Side-chain replacements in a minibinder against a MarR family protein

The target is a MarR family protein from Alphaproteobacteria.

Target sequence: MTKVLDEDTRFRVMRALEENPHISQRELSASVGVSLGLVNYCLRGLAEKGQIKIHNFKAADRKLRYAYVLTPKGIAAKAAMTRSFLERRIVEFEALQAEIHQLRLENQRQPLGKLELKTHSNTTAR

Starting binder sequence: MELSKLEKEDLKGIINVLAIYARALARESGSKKAARKYERIWAKVEAVQADPDVSAQTLADVADELAELIDALE

The two are predicted to dock like this:
């Protein structure tokens, strides 16, 4: 369970870096929807595996100017993950479709009953 | 959140990634001298990451040491 969640997060981080190499860790956290600590953990893993490098890190006076650049190894890894990620999305989509179908059938049903019932406004007002 | 606190958090974050990148380069180099220099800088990284009151200047200095090692190894 945790491993699958980590892989989806890693893929989303890699996509975000491709789209905006100058993105901050704080912005990544917001964009991907995970904690700043988890973003940092993912970036460290990518760097350790040689899948990203840090470009323009030479700002010397607290004005760090850097970019996260996918290496050729990182681009290949992301490409290999794309099919698996898409497959998971398709499975989730199909499950959601089935659930929506069932909910539509339930919503279309009339209560079995010999009496007409008024809906309670306090339970259905929303 | 104060600007100086946000600045320190950003510096701590990039220091973590720089340290891992520098470690990878030092290992790939095969240089014992680079490994020893990395270990000396790593001790500073551990100290500044554990200190909630560390100055932004001290954090920047550690980041610069990592950047210098990376530059020497690339």
């Amino acid at each position: 369970m945790t491993k699958v969640l980590d892989e989806d997060t890693r893929f989303r981080v890699m996509r975000a870096l491709e789209e905006n190499p100058h993105i901050s860790q704080r912005e990544l956290s917001a964009s991907v929807g995970v904690s700043l600590g988890l973003v940092n953990y993912c970036l460290r893993g990518l760097a350790e595996k040689g899948q990203i490098k840090i470009h323009n890190f030479k700002a010397a006076d607290r004005k760090l100017r850097y970019a996260y650049v996918l290496t050729p190894k990182g681009i290949a890894a992301k490409a290999a993950m794309t099919r698996s990620f898409l497959e998971r999305r398709i499975v989730e989509f199909e499950a959601l479709q089935a659930e929506i179908h069932q909910l539509r059938l339930e919503n279309q049903r009339q209560p079995l009953g010999k009496l007409e019932l008024k809906t309670h406004s306090n339970t259905t007002a929303r | 959140m104060e600007l100086s606190k946000l600045e320190k958090e950003d510096l701590k974050g990039i220091i973590n990634v720089l340290a891992i990148y520098a470690r990878a380069l030092a290992r790939e180099s095969g240089s014992k001298k680079a490994a020893r220099k990395y270990e000396r800088i790593w001790a500073k990284v551990e100290a500044v990451q554990a200190d909630p009151d560390v100055s932004a200047q001290t954090l920047a200095d550690v980041a610069d040491e990592l950047a210098e090692l990376i530059d020497a190894l690339e």

All structures and binding effects described here are computed rather than measured.

(1) The first variant combines Gly13Ser, Val17Met, Tyr21Leu and Arg36Lys. In the starting binder, the initial baseline, the Gly13 backbone hydrogen-bonds to target Gln25 and Asn40, Val17 rests on target Leu43 and Ile54, and Tyr21 meets target Lys53. These three lie on helix 1, while Arg36 on helix 2 has no lasting target contact. The set is predicted to destabilize the complex greatly. No reliable binding arrangement emerges. Crowding at positions 13 and 17 is plausible, but no replacement can be singled out.

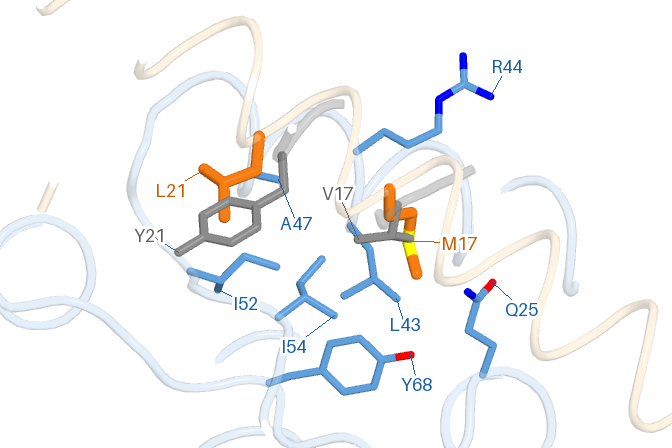
Val17Met and Tyr21Leu near target Leu43, Ile52 and Ile54, with old side chains gray, new ones orange and target residues blue. In every panel, a dashed line is a polar contact in that particular model; the text goes by what most predictions agree on, which may be fewer bonds.

(2) Ile70Met changes a helix 3 residue that has no consistent partner on the target. The predicted effect is neutral, and the baseline stays. Methionine reaches target Ile54, but this contact apparently adds little.

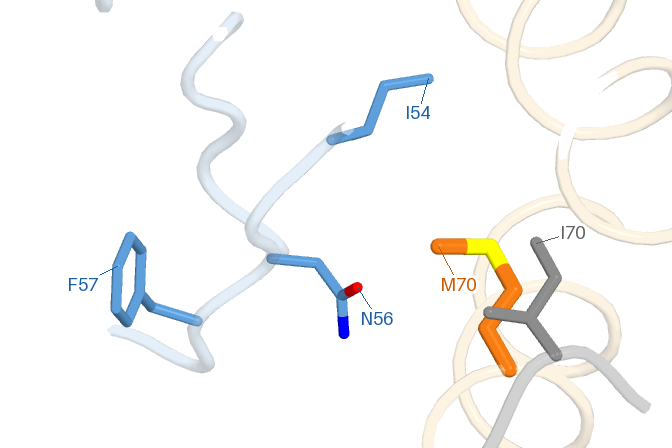
Ile70Met beside target Ile54, Asn56 and Phe57.

(3) Val17Asp replaces the valine lying against target Leu43 and Ile54. The modelled interaction gets much weaker, and the binder can no longer be placed with confidence. The likely cause is the cost of stripping water from a carboxylate to bury it against hydrophobic side chains.

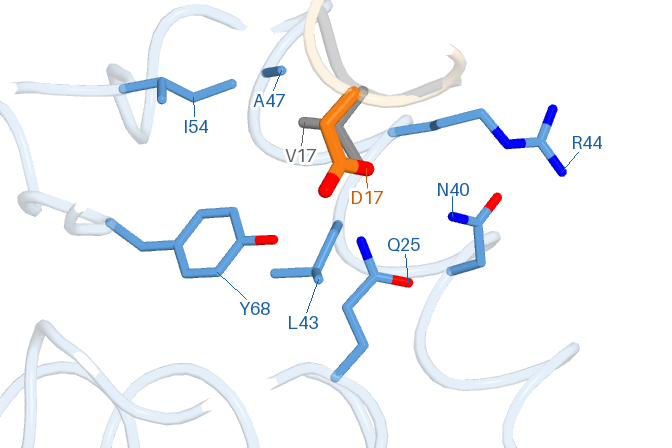
Val17Asp laid onto the baseline pose, with target Leu43, Ala47 and Ile54.

(4) Tyr21Trp enlarges the ring that contacts target Lys53. This is predicted to destabilize the complex. Tryptophan still meets Lys53, but salt bridges are lost from binder Glu9 to target Arg26 and from binder Arg23 to target Glu48. The bulkier ring may disturb how helix 1 sits.

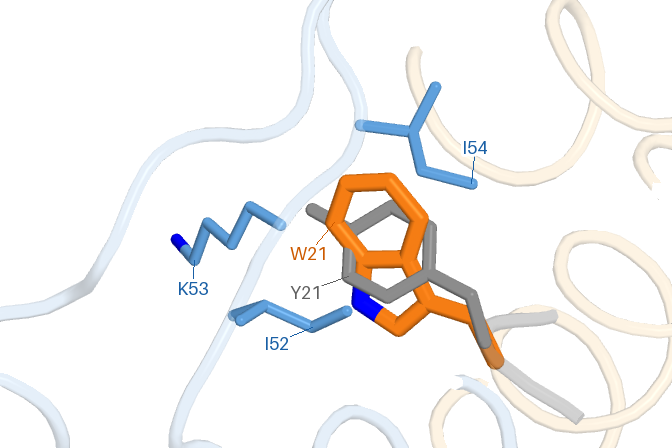
Tyr21Trp with target Ile52, Lys53 and Ile54.

(5) Asp71Leu removes a charge from helix 3 at a site with no regular target contact. The predicted effect is negative. The binding arrangement becomes uncertain, and the contacts do not explain why.

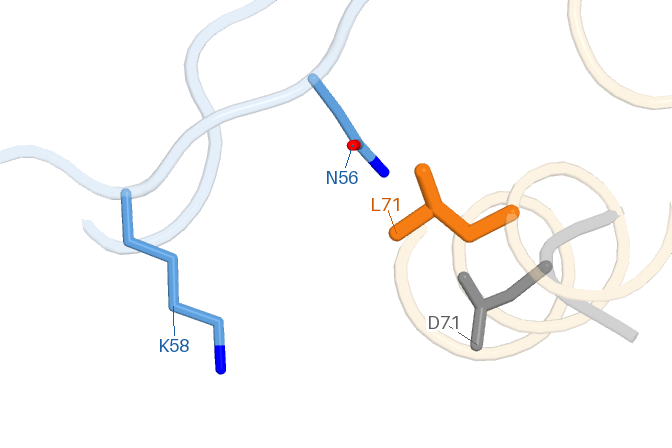
Asp71Leu near target Asn56 and Lys58.

(6) Glu9Phe, Asp10Leu, Tyr21Val and Asp64Ile come together. Binder Glu9 and Asp10 form salt bridges with target Arg26, Tyr21 touches target Lys53, and Asp64 on helix 3 has no steady partner. The modelled interaction weakens sharply, leaving no dependable pose. Losing both acids facing Arg26 is a plausible cause, although the other replacements may contribute.

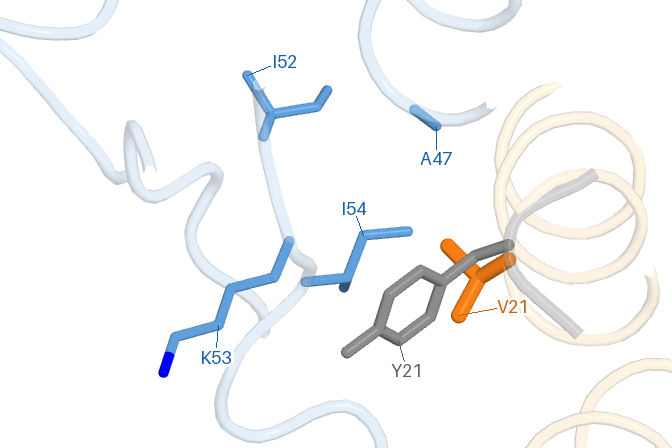
Tyr21Val laid onto the baseline pose, with target Ala47, Ile52, Lys53 and Ile54.

(7) This variant carries Leu6Ile, Asp10Leu, Leu11Met and Leu18Ala, all on helix 1. Binder Leu6 and Asp10 engage target Arg26, Leu11 grazes target Leu64, and Leu18 lies on target Ile54. The predicted effect is strongly negative. The binder again lacks a well-defined placement, perhaps because a charge pair and a hydrophobic contact are removed together.

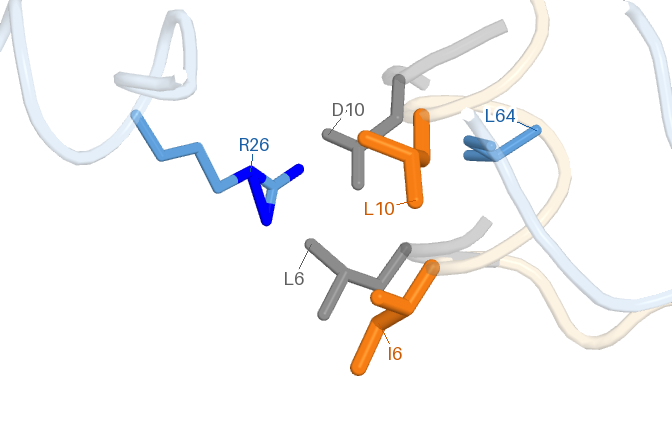
Asp10Leu and Leu6Ile with target Arg26 and Leu64.

(8) Ala67Ile enlarges a helix 3 residue that makes no sustained contact with the target. It is predicted to stabilize the complex greatly and enters the baseline. Isoleucine packs against target Asn56 and Tyr66, suggesting that a longer side chain lets helix 3 support the interface alongside helix 1.

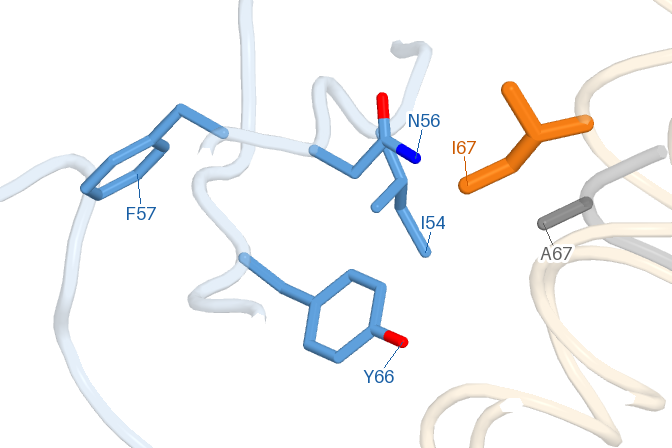
Ala67Ile among target Ile54, Asn56, Phe57 and Tyr66.

(9) Ile20Ala trims a helix 1 side chain that rests on target Arg44 and Glu48. The modelled interaction gets stronger, and this variant becomes the baseline. Alanine keeps the Arg44 contact and binder Asn16 gains one there, while binder Ala63 and Ile67 lose touch with target Tyr66. A small, helix-favoring residue may fit this charged surface better than a branched hydrophobic one.

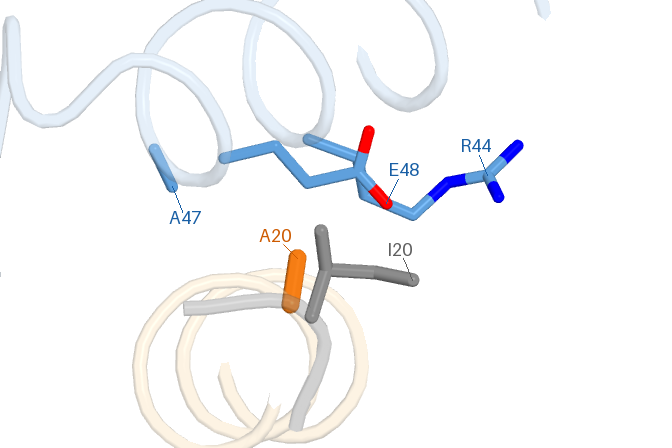
Ile20Ala facing target Arg44, Ala47 and Glu48.

(10) Ile67Asp puts an acid in place of the isoleucine touching target Asn56. Predicted stability is essentially unchanged, so the baseline keeps isoleucine. Aspartate hydrogen-bonds to Asn56, and binder Asp64 gains a salt bridge with target Lys58. These polar contacts appear to make up for the lost packing.

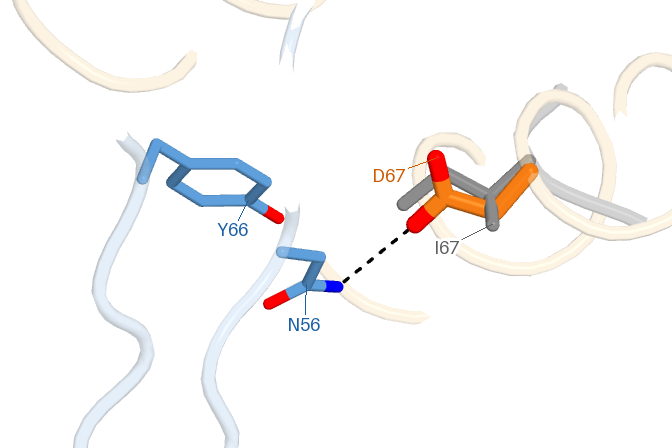
Ile67Asp with target Asn56 and Tyr66.

(11) Met1Gln, Ile14Lys, Asn16Leu and Ile67Asp are combined. The binder's terminal Met1 has no stable contact, Ile14 lies against target Ile54, Tyr66 and Tyr68, Asn16 meets target Arg44, and Ile67 meets target Asn56. The predicted effect is positive, and all four replacements pass into the baseline. Lys14 retains Ile54 and Tyr68, Leu16 rests on Arg44, Asp67 only brushes Asn56, and Gln1 stays free. Binder Leu3, Glu7 and Asp10 gain contacts with target Arg62, Lys63 and Ser24, respectively. Leucine may suit both the helix and the aliphatic stem of Arg44, but the gain cannot be assigned to one replacement.

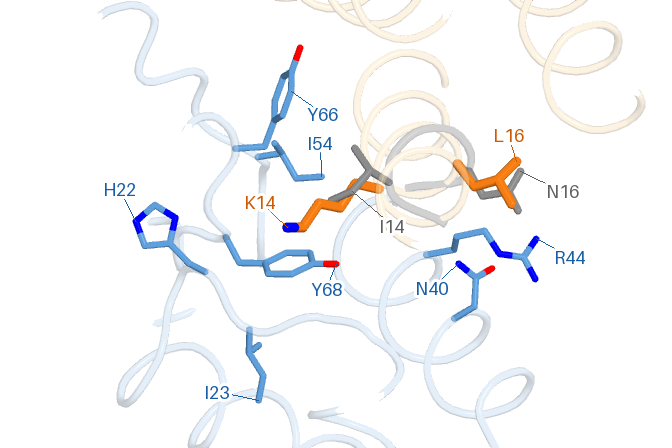
Ile14Lys and Asn16Leu with target Arg44, Ile54, Tyr66 and Tyr68.

(12) Leu6Lys changes the leucine lying along target Arg26. The modelled interaction holds about level, and the replacement is not kept. Lysine makes no lasting contact, which suggests that the leucine's packing contributes little.

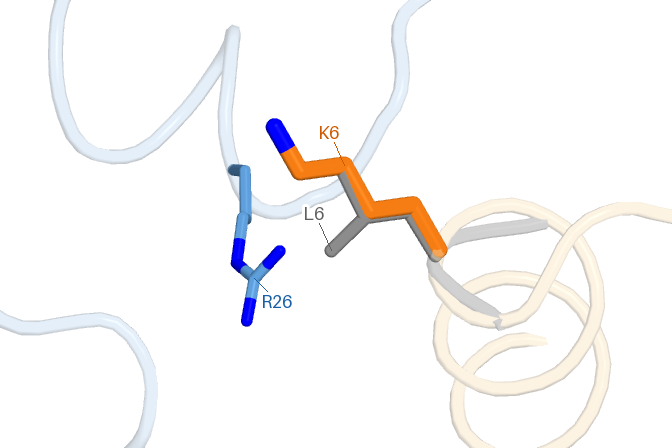
Leu6Lys next to target Arg26.

(13) Lys14Val shortens the side chain that contacts target Ile54 and Tyr68. With a neutral predicted effect, it leaves the baseline in place. Valine touches target Ile54 and Tyr66. Binder Asp10 takes over from Glu9 in pairing with target Arg26, and contacts with target Arg62 and Lys63 rearrange. Valine and the hydrocarbon part of lysine seem to serve about equally well here.

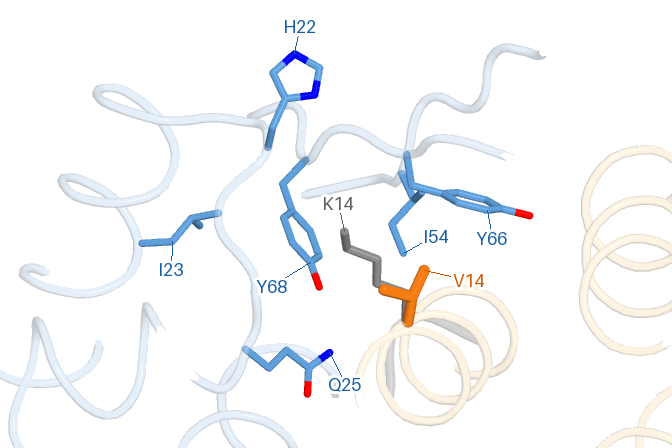
Lys14Val among target Gln25, Ile54, Tyr66 and Tyr68.

(14) Leu18Arg introduces a charge where leucine covers target Ile54. A large destabilization of the complex is predicted. Arginine still reaches Ile54, but the binder shifts and its Leu3 and Glu7 lose target Arg62 and Lys63. New contacts, including a hydrogen bond from binder Lys14 to the backbone of target Leu64, do not compensate. The charged group is probably poorly accommodated on this hydrophobic patch.

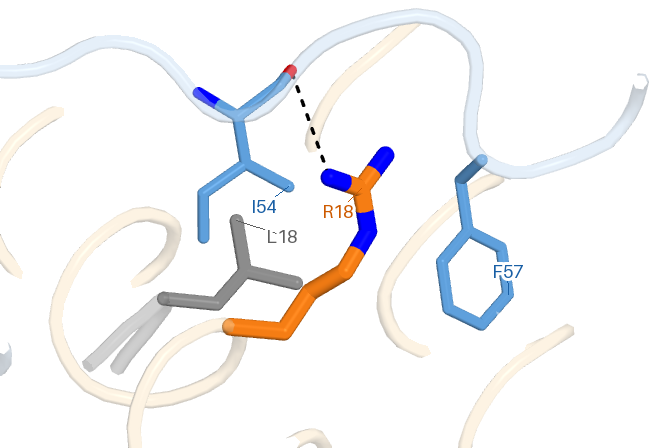
Leu18Arg beside target Ile54 and Phe57.

(15) Tyr21Leu, now made alone, removes a ring that in this baseline contacts target Ala47, Gly50, Ile52 and Lys53. The modelled interaction becomes far weaker. Leucine touches target Ile54 instead. Some contacts form elsewhere, but binder Leu3 and Glu7 lose their packing on the target and Glu9 loses its salt bridge. Leucine probably lacks the reach and flat shape to fill the tyrosine's site.

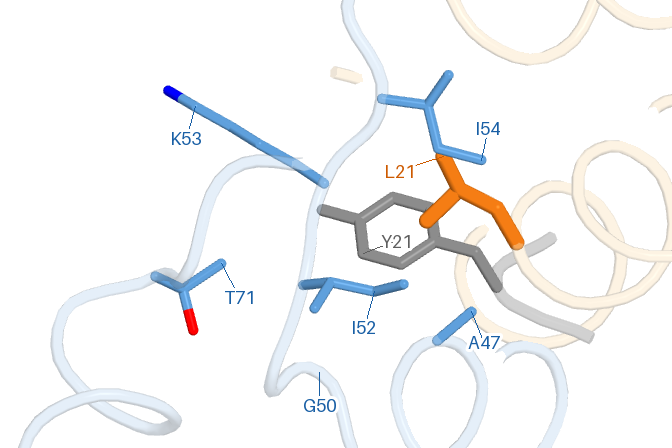
Tyr21Leu with target Ala47, Gly50, Ile52, Lys53 and Ile54.

(16) Glu2Tyr alters a residue in the binder's opening loop that only skims target Arg62. The complex is predicted to be about as stable as before, and the baseline stands. Tyrosine finds no steady partner, consistent with a peripheral position. The salt bridge from binder Arg23 to target Glu48 disappears at no evident cost.

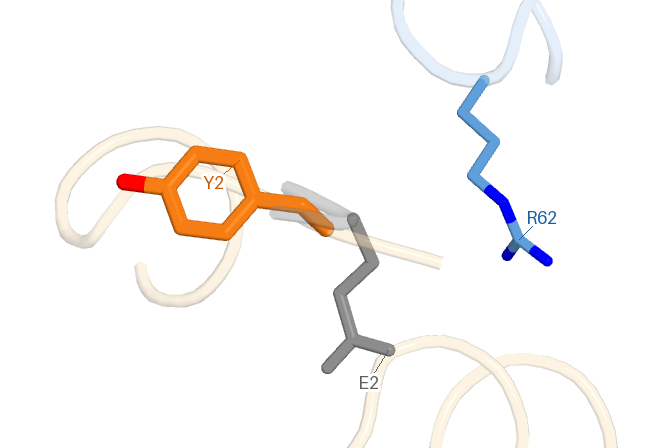
Glu2Tyr near target Arg62.

(17) This variant joins Glu9Asp, Lys14Val, Tyr21Phe and Arg23Tyr. Binder Glu9 and Arg23 pair with target Arg26 and Glu48, respectively, Lys14 rests on target Ile54 and Tyr68, and Tyr21 sits against target Ala47, Gly50, Ile52 and Lys53. Together they have a negative predicted effect. Asp9 loses its partner, Val14 touches target Tyr66, Phe21 keeps the ring's contacts except Ile52, and Tyr23 meets Glu48 without a charge pair. Since Lys14Val alone is neutral, the loss more likely involves the other replacements or their combination.

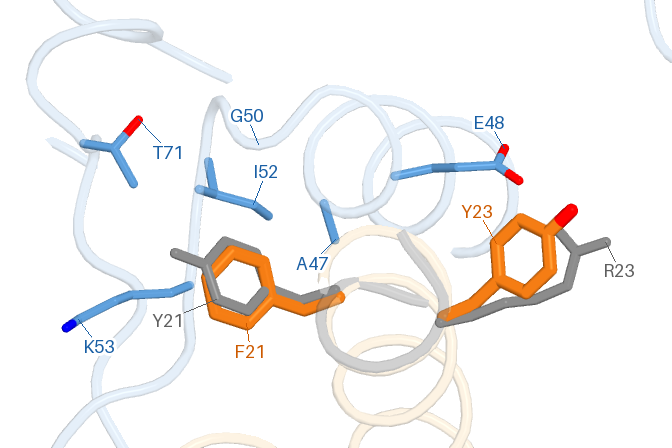
Tyr21Phe and Arg23Tyr with target Ala47, Glu48, Ile52 and Lys53.

(18) Lys14Trp places a large ring where lysine lies on target Ile54 and Tyr68. The replacement is predicted to destabilize the complex severely. Tryptophan keeps both contacts and adds target Asn56 and Tyr66, but binder Leu3 and Glu7 disengage from target Arg62 and Lys63, breaking the Glu7 salt bridge. Its rigid bulk probably forces helix 1 into a poorer fit despite the wider local contact.

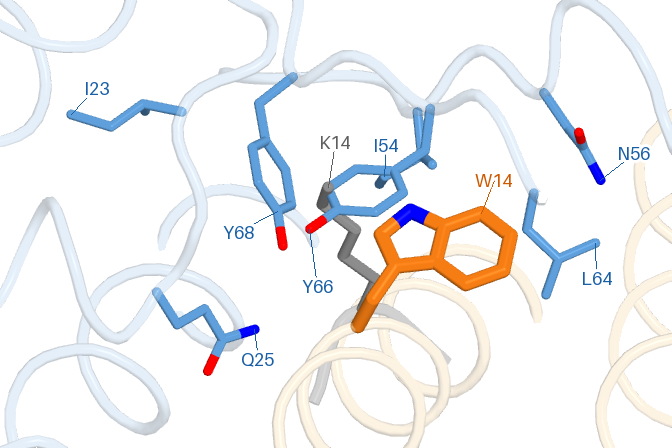
Lys14Trp among target Ile54, Asn56, Tyr66 and Tyr68.

(19) Asp67Phe replaces the aspartate in light contact with target Asn56. The modelled interaction is little changed, and aspartate stays. Phenylalanine spreads over target Ile54, Asn56 and Tyr66, so extra hydrophobic surface here seems to offer no net advantage.

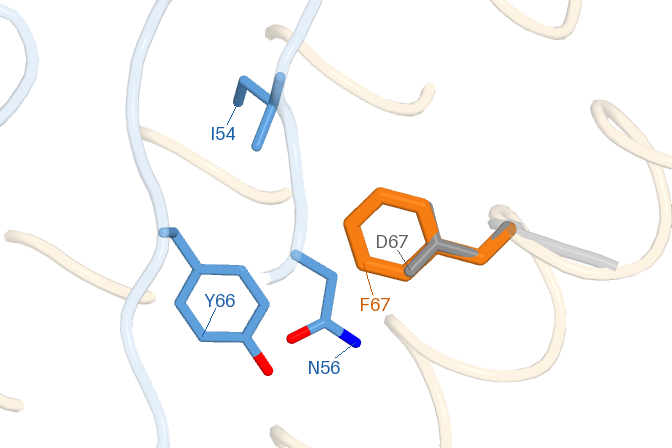
Asp67Phe with target Ile54, Asn56 and Tyr66.

The best design overall is variant 11, which differs from the start by Met1Gln, Ile14Lys, Asn16Leu, Ile20Ala and Ala67Asp. Its interface is modelled with confidence, and its predicted interaction is far stronger than that of the starting binder.

Final binder sequence: QELSKLEKEDLKGKILVLAAYARALARESGSKKAARKYERIWAKVEAVQADPDVSAQTLADVADELDELIDALE

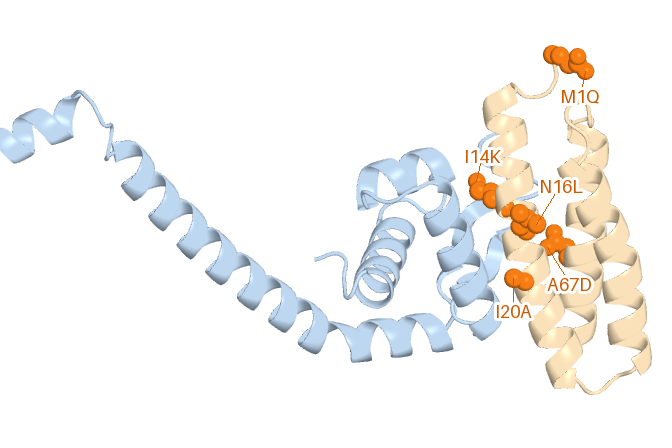
The whole final complex, with the target pale blue, the binder pale orange and side chains that differ from the start as orange spheres.

The predictions favor a binder whose helix 1 carries the interface, with hydrophobic Val17 on target Leu43 and Ile54, Leu18 on Ile54, and Tyr21 against target Ala47, Gly50, Ile52 and Lys53. Binder position 14 accepts lysine or valine, and position 20 does better with alanine than isoleucine. Binder Gly13 hydrogen-bonds through its backbone to target Gln25 and Asn40, and Leu16 lies on target Arg44, although neither position is tested alone.

Around this core, the favored design pairs binder Glu7 and Glu9 with target Lys63 and Arg26, and bonds binder Asp10 to the backbone of target Gln25. The separate value of these acids is unresolved. On helix 3, the predictions favor a residue at position 67 that reaches farther than alanine toward target Asn56, whether polar or hydrophobic. They disfavor aspartate at binder position 17, arginine at 18, tryptophan at 14, leucine or tryptophan at 21, and leucine at 71.